# Designing a minibinder against a Streptomyces SH3 domain protein

The target is a bacterial SH3 domain protein from Streptomyces.

Target sequence: MLGRNTKRTLALTGASAALLGAALMSSAPATADTAVVAWTHGKVHAGPALGERVVSHVNNGYSYNGQCWLEGDLVNDKGISNRNWVRLKLNSGGIGYVSAIYLKGNDKGNVPNHC

Starting binder sequence: DVAQDAKNFIKWMRKVGEKKFKSASLQRKAAEIISEAEKALAAGLSDDELVSEYDKLFDRFDALEKEAKKEQ

Predicted starting complex, target first:
């Protein structure tokens, strides 16, 4: 008994495919950004180094999208030293890097993923 | 957004100035930086220009905070 009822020609792939394709769960919900919170004000650079162009700033008490952490220039400021930086996804859609010394949490701003 | 970050920075500088700067000299210097920041925000600058201006003001305010720490 073929469900040819055929009527189904379409459905087959298309519709149910939409479902079938969807059933493959083709993608994860989204990149696993971490909300990082600045405990003071700090500069966001185009790369993980103090000589890189400043592209934004973080402000005390505000939250930002931290994608991953990496080592860069040593930053010594406000009595804290750290080589770890956090790559931020900026609201403008671009990428920036902030020293983890300006972020609450552990020495990586609580960001779990290494870039 | 760059303009919102600038507004947040101004708000923060006002709070710091009210709480931490005790001398008239520090208060005047803080008011000057805040006034310049407000003018820059109102000037219709591109995002890059605004970031550049605020980075200069950021450095001046940071120096002012260090000066205030020595007076306490």
């Amino acid at each position: 008994m073929l469900g040819r009822n055929t009527k189904r020609t379409l459905a087959l792939t298309g519709a149910s495919a939409a479902l079938l394709g969807a059933a493959l769960m083709s993608s994860a919900p989204a990149t696993a950004d971490t909300a990082v919170v600045a405990w003071t004000h700090g500069k966001v650079h185009a790369g993980p180094a103090l000589g890189e162009r400043v592209v934004s700033h973080v402000n005390n008490g505000y939250s930002y999208n931290g994608q991953c952490w990496l080592e860069g220039d040593l930053v010594n400021d406000k009595g804290i030293s750290n080589r770890n930086w956090v790559r931020l996804k900026l609201n403008s859609g671009g990428i920036g890097y902030v020293s983890a010394i300006y972020l609450k949490g552990n020495d990586k701003g609580n960001v779990p993923n290494h870039c | 957004d760059v303009a919102q970050d600038a507004k947040n920075f101004i708000k923060w500088m006002r709070k710091v100035g009210e709480k931490k700067f005790k001398s008239a000299s520090l208060q005047r210097k803080a008011a000057e930086i805040i006034s310049e920041a407000e003018k820059a925000l109102a000037a219709g600058l591109s995002d890059d220009e605004l970031v550049s201006e605020y980075d200069k003001l950021f450095d001046r305010f940071d120096a002012l905070e260090k000066e205030a720490k020595k007076e306490q």

All structures and outcomes here are computed predictions, and none has been tested experimentally.

## The faces of helices 1 and 3

Does Asn8Trp + Val51Ser make the starting design a better or a worse predicted binder? A far worse one. Originally, the binder's Asn8 (helix 1) rests against target Asn59 and Tyr62, hydrogen-bonding to the latter, while Val51 (helix 3) meets target Val54 and Val55. The variant has no reliable bound structure. Tryptophan may be too bulky, or serine too polar for the valine patch.

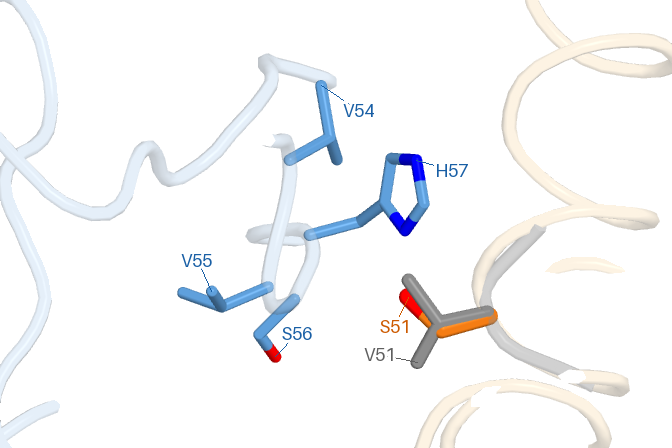
Val51Ser overlaid on the earlier pose near target Val54 and Val55, with the old side chain gray, the new one orange and target residues blue. Throughout, dashed lines are the polar contacts of just the one model drawn; the description keeps to bonds found in a majority of the models.

With Lys11Arg + Phe58Asn, would the binder be expected to hold on more firmly? No, far less firmly. The binder's Lys11 (helix 1) only grazes target Tyr62, but Phe58 (helix 3) lies across target His41, Gly42, Lys43 and His57. No convincing complex emerges. Arginine keeps the charge, so the likelier cause is replacing a broad nonpolar ring with a small amide.

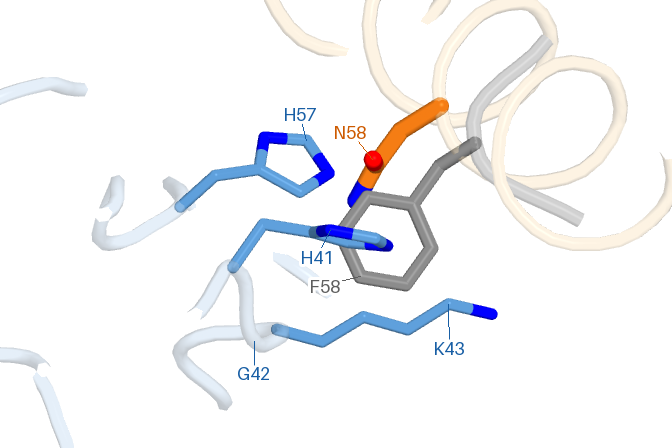
Phe58Asn beside target His41, Gly42, Lys43 and His57.

Would Lys11Pro + Phe58Glu make predicted binding worse or better? Much worse, with no dependable binding arrangement. Glutamate puts a charge where the ring lay, and even nearby target Lys43 does not appear to compensate. Proline could also disrupt helix 1, so either change may be responsible.

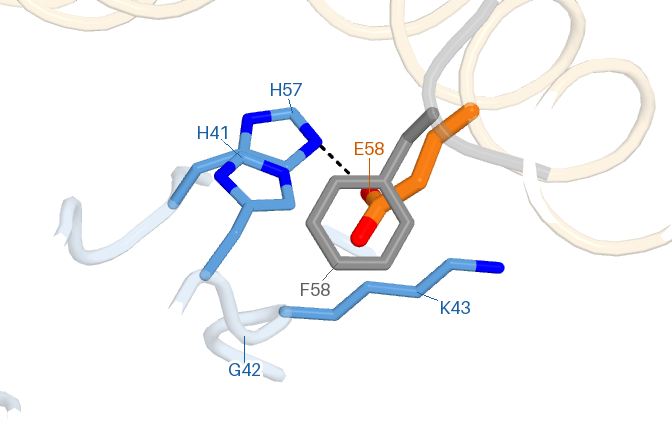
Phe58Glu among target His41, Gly42, Lys43 and His57.

Is the binder predicted to bind better with Asp1Gly + Val51Gly? No, far worse. Asp1, at the binder's tip, merely brushes target Asn91, whereas Val51 covers the target's paired valines. The variant cannot be placed with confidence, plausibly because glycine removes that hydrophobic contact and loosens helix 3.

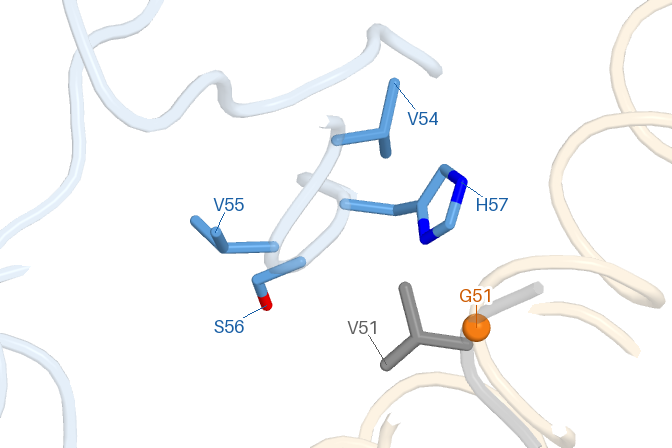
Val51Gly near target Val54, Val55, Ser56 and His57.

How would Asp55Asn + Phe58Tyr change the modelled interaction? It would weaken it. The binder's Asp55 (helix 3) forms a salt bridge with target Lys43, hydrogen-bonds to His57 and touches Val54. Asparagine removes the charge, while tyrosine adds a hydroxyl that may be awkward to bury at position 58. With no trustworthy complex, the two effects remain unresolved.

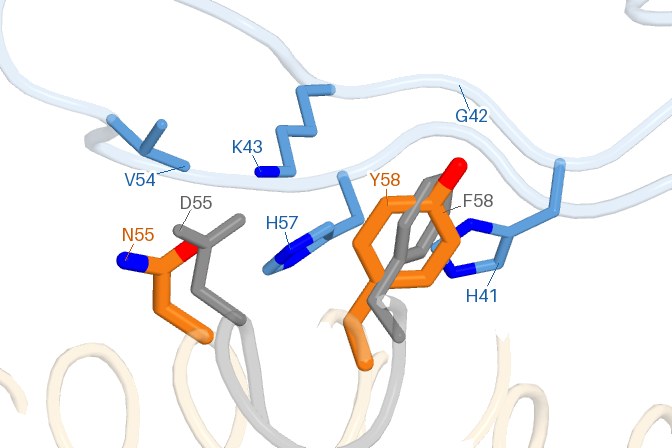
Phe58Tyr + Asp55Asn with target His41, Gly42, Lys43, Val54 and His57.

Does Phe9Tyr + Tyr54Gly + Asp59Glu yield a better or a worse predicted binder? A much worse one, lacking a credible bound structure. The binder's Phe9 (helix 1) skims target His41 and Asn59, its Tyr54 (helix 3) skims His57, and its Asp59 (helix 3) pairs with Lys43. Glutamate keeps that charge but reaches further, and losing the large tyrosine could destabilize the binder itself.

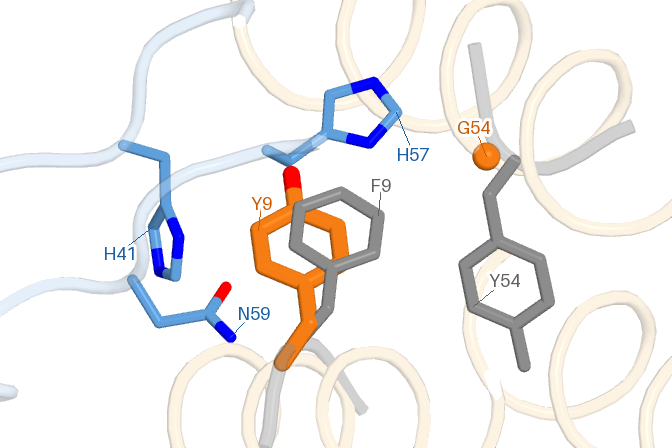
Phe9Tyr + Tyr54Gly near target His41, His57 and Asn59.

Would Phe9His + Val51Ile + Asp62Met give a firmer predicted grip? No, a far weaker one, and the binder's placement becomes uncertain. Its Asp62 (helix 3) forms a salt bridge with target Lys78, though it also sits near the like-charged Asp77. Methionine would remove both attraction and repulsion. Histidine makes position 9 more polar and isoleucine enlarges position 51, so no single cause stands out.

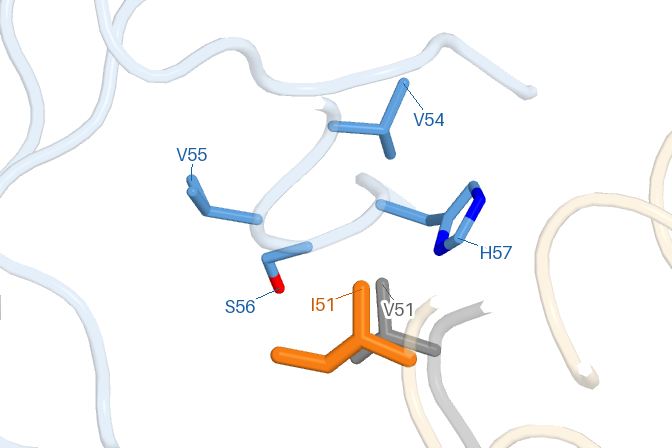
Val51Ile facing target Val54, Val55, Ser56 and His57.

## Around target Asn59 and His41

Is Asp5Asn + Asn8Met + Asp59Tyr expected to make binding worse or better? Far worse, with no reliable complex. The binder's Asp5 (helix 1) hydrogen-bonds to target Ser56 and, through a backbone bond, to Asn59. Asparagine could preserve these, but methionine cannot match Asn8's hydrogen bond to target Tyr62, and tyrosine cannot form Asp59's salt bridge to Lys43.

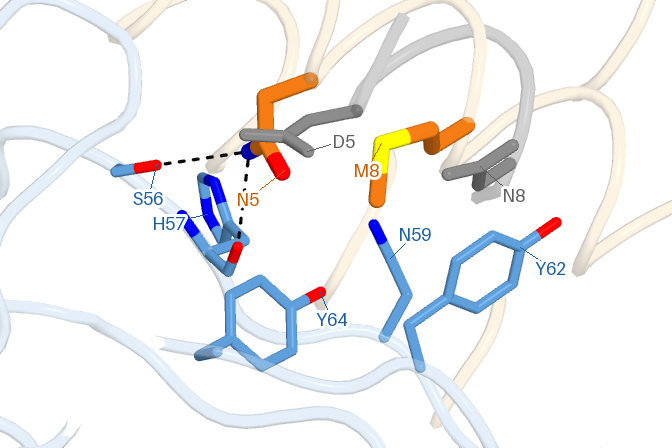
Asp5Asn + Asn8Met near target Ser56, His57, Asn59 and Tyr62.

Does predicted binding improve with Asp5Asn + Trp12Asn? Yes, and this variant becomes the current lead. The binder's Asn5 keeps the earlier bonds and adds others to target Asn59 and the His57 backbone, probably because an amide can donate hydrogen bonds as well as accept them. On the same helix, Trp12's packing against target His41 and Asn60 gives way to a hydrogen bond from Asn12 to the Asn60 backbone. Binder Asp55 also settles against His57, and Asp62 bonds to His41. Neither change can take the credit alone.

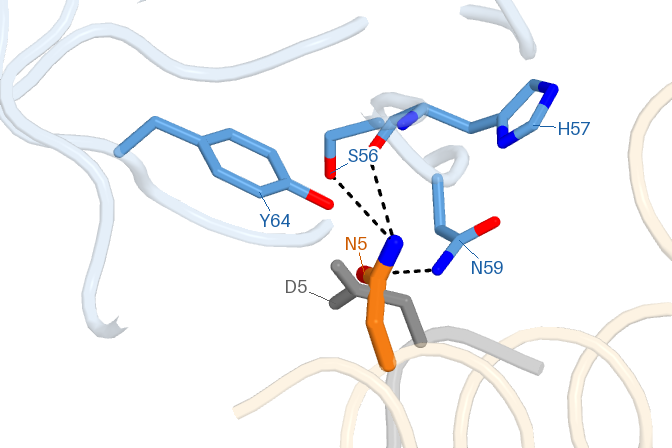
Asp5Asn beside target Ser56, His57 and Asn59.

What would Lys11Glu + Phe58Asn do to the current lead's predicted interaction? It would weaken it greatly, leaving no convincing complex. Binder position 11 reverses charge at its faint contact with target Tyr62, while position 58 loses the ring covering His41, Gly42 and His57. Phe58Asn now accompanies a large drop with different partners, suggesting that asparagine is too small or polar here.

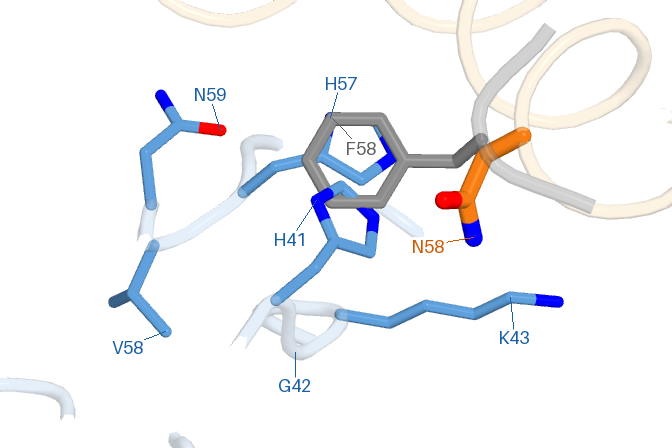
Phe58Asn near target His41, Gly42, Lys43 and His57.

Is the binder predicted to be better or worse with Asp1Phe + Asp62Leu? Far worse, and no dependable bound structure results. Its Asp1 still hardly reaches target Asn91, but Asp62 now engages both His41 and Lys78. Leucine offers neither a hydrogen bond nor a charge, making it the more likely cause.

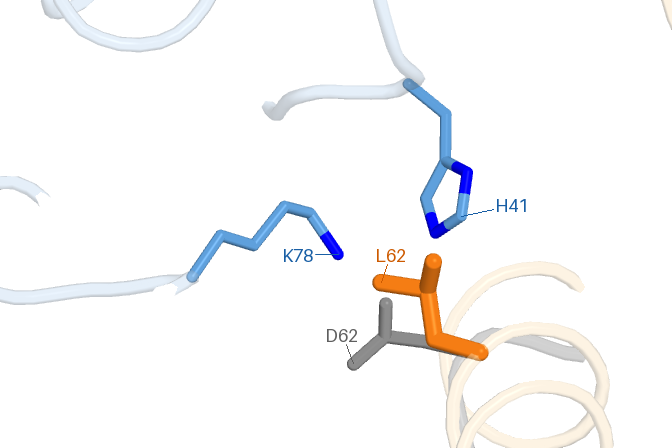
Asp62Leu overlaid on the earlier pose beside target His41 and Lys78.

## Helix 3 and the target's histidines

Would Asp1Thr + Tyr54Leu + Asp55Asn be expected to tighten the binder's hold? No, it would loosen it greatly. The binder's Thr1 and Leu54 remain as marginal as their predecessors. Asn55 still touches target Lys43 and Val54 but loses the salt bridge, along with the hydrogen bond and packing to His57. Those losses offer the most visible explanation.

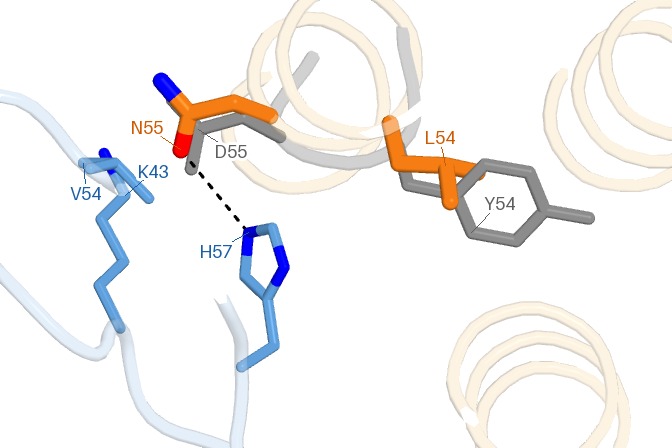
Asp55Asn + Tyr54Leu facing target Lys43, Val54 and His57.

Would Asp62Thr + Glu65Leu leave modelled binding worse or better? Worse. The binder's Asp62 ties into target His41 and Lys78, and Glu65, further along helix 3, now only brushes His41. Neither replacement keeps a lasting contact, and binder Asp55 stops packing against His57. This polar edge seems to favor an acid at position 62.

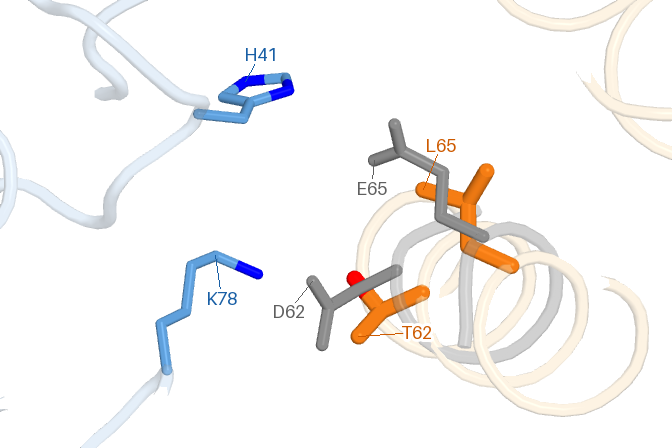
Asp62Thr + Glu65Leu near target His41 and Lys78.

Is the binder expected to bind better with Lys7Arg + Tyr54Gln? Yes, and both changes enter the current lead. Binder position 7 (helix 1) has no steady target contact either way. Flexible Gln54 packs against target His57, which tyrosine scarcely reached, and binder Phe61 meets His41. These gains may outweigh the loss of Asn12's bond to the target Asn60 backbone, Val51's contact with Val54 and Asp55's packing on Lys43.

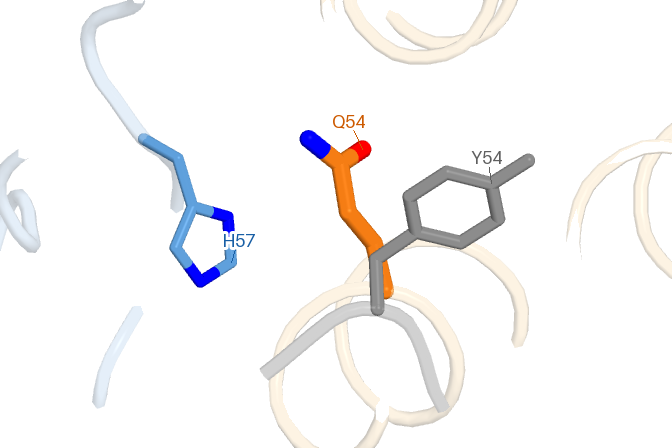
Tyr54Gln beside target His57.

## Across both binding helices

How would Asn8Met + Phe58Met alter the predicted interaction? It would weaken it sharply. Both methionines retain their predecessors' partners: target Tyr62 for position 8, and His41, Gly42, Lys43 and His57 for position 58. Elsewhere, the binder's Phe9 gains contact with His57 and Asn59, and Met13 with His41. However, Asn5 loses its bonds to Ser56 and the His57 backbone, and Asp55 its packing on His57. A shift in how helix 1 sits may explain the drop.

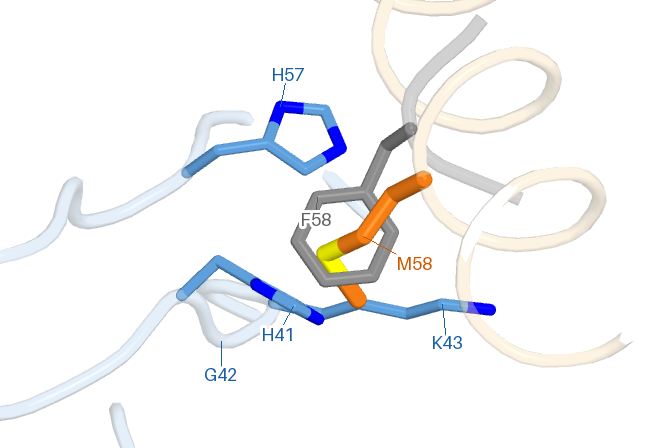
Phe58Met against target His41, Gly42, Lys43 and His57.

Does Asn8Asp + Phe58Tyr produce a better or a worse predicted binder? A far worse one. The binder's Asp8 still touches target Tyr62, and Tyr58 covers the same residues as phenylalanine. Phe9 and Met13 make the same new contacts as in the previous trial, while Asn5 loses target Ser56 and Phe61 loses His41. The added charge or hydroxyl may be poorly accommodated, but the contacts do not readily explain so large a drop.

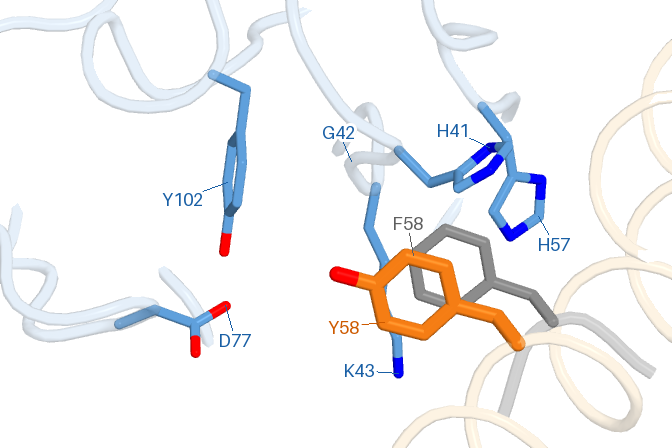
Phe58Tyr with target His41, Gly42, Lys43, His57, Asp77 and Tyr102.

With Lys22Phe + Asp55Ser + Phe58Met, would the modelled binder hold on more firmly? Yes, and this becomes the current lead. Binder position 22, in a loop, makes no lasting target contact before or after. Ser55 gives up the Lys43 salt bridge and its packing contacts but keeps the hydrogen bond to target His57, while Met58 covers His41, Gly42 and His57. Binder Asn8 regains Asn59, Asn12 the Asn60 backbone and Val51 Val54, although Asn5 loses Ser56, and Phe61 and Glu65 lose their interactions with His41. Smaller side chains may let the helices seat better. Since Phe58Met also appears in a much weaker variant, its value may depend on its neighbors.

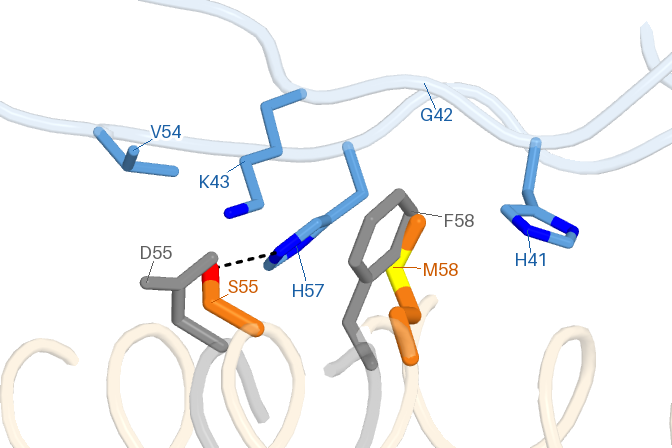
Phe58Met + Asp55Ser near target His41, Gly42, Lys43, Val54 and His57.

Would Ala6Leu + Asn8Met make predicted binding worse or better? Neither; it stays comparable, and the current lead is kept. Binder position 6 (helix 1) remains without a steady contact. Met8 preserves packing against target Asn59 and Tyr62 but loses the Tyr62 hydrogen bond, while binder Phe9 gains contact with His41. That bond therefore seems dispensable in this setting.

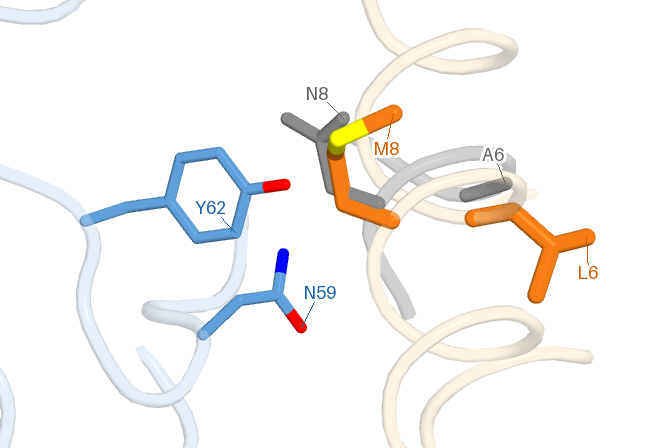
Asn8Met + Ala6Leu near target Asn59 and Tyr62.

## The complete interface

The best design combines Asp5Asn + Lys7Arg + Trp12Asn + Lys22Phe + Tyr54Gln + Asp55Ser + Phe58Met. It is predicted to bind far better than the starting design, with a confidently modelled interface.

Final binder sequence: DVAQNARNFIKNMRKVGEKKFFSASLQRKAAEIISEAEKALAAGLSDDELVSEQSKLMDRFDALEKEAKKEQ

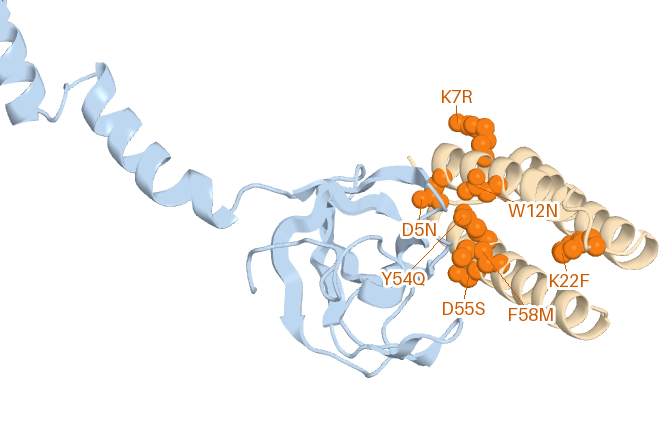
The whole final complex, with the target pale blue, the binder pale orange and side chains that differ from the start shown as orange spheres.

On helix 1, the predictions favor neutral, hydrogen-bonding side chains. The binder's Asn5 engages target Asn59 and the His57 backbone, and Asn12 reaches the Asn60 backbone. Position 8 packs against target Asn59 and Tyr62, where asparagine works and methionine can be tolerated.

On helix 3, they favor Val51 against the target's paired valines, Gln54 resting on His57, and a side chain at 55 that hydrogen-bonds to that histidine, with no strict need for a charge. Position 58 suits a sizeable nonpolar residue across target His41, Gly42 and His57, namely phenylalanine or, alongside Ser55, methionine. Asp59 and Asp62 supply acids for target Lys43 and Lys78, and Asp62 also bonds to His41.

The predictions argue against asparagine, glutamate or tyrosine at binder position 58, asparagine at 55, replacing Val51 or Asp59, removing the acid at 62, and putting glycine or proline into the helices. Every trial combines changes, so these preferences are inferences from patterns across the variants.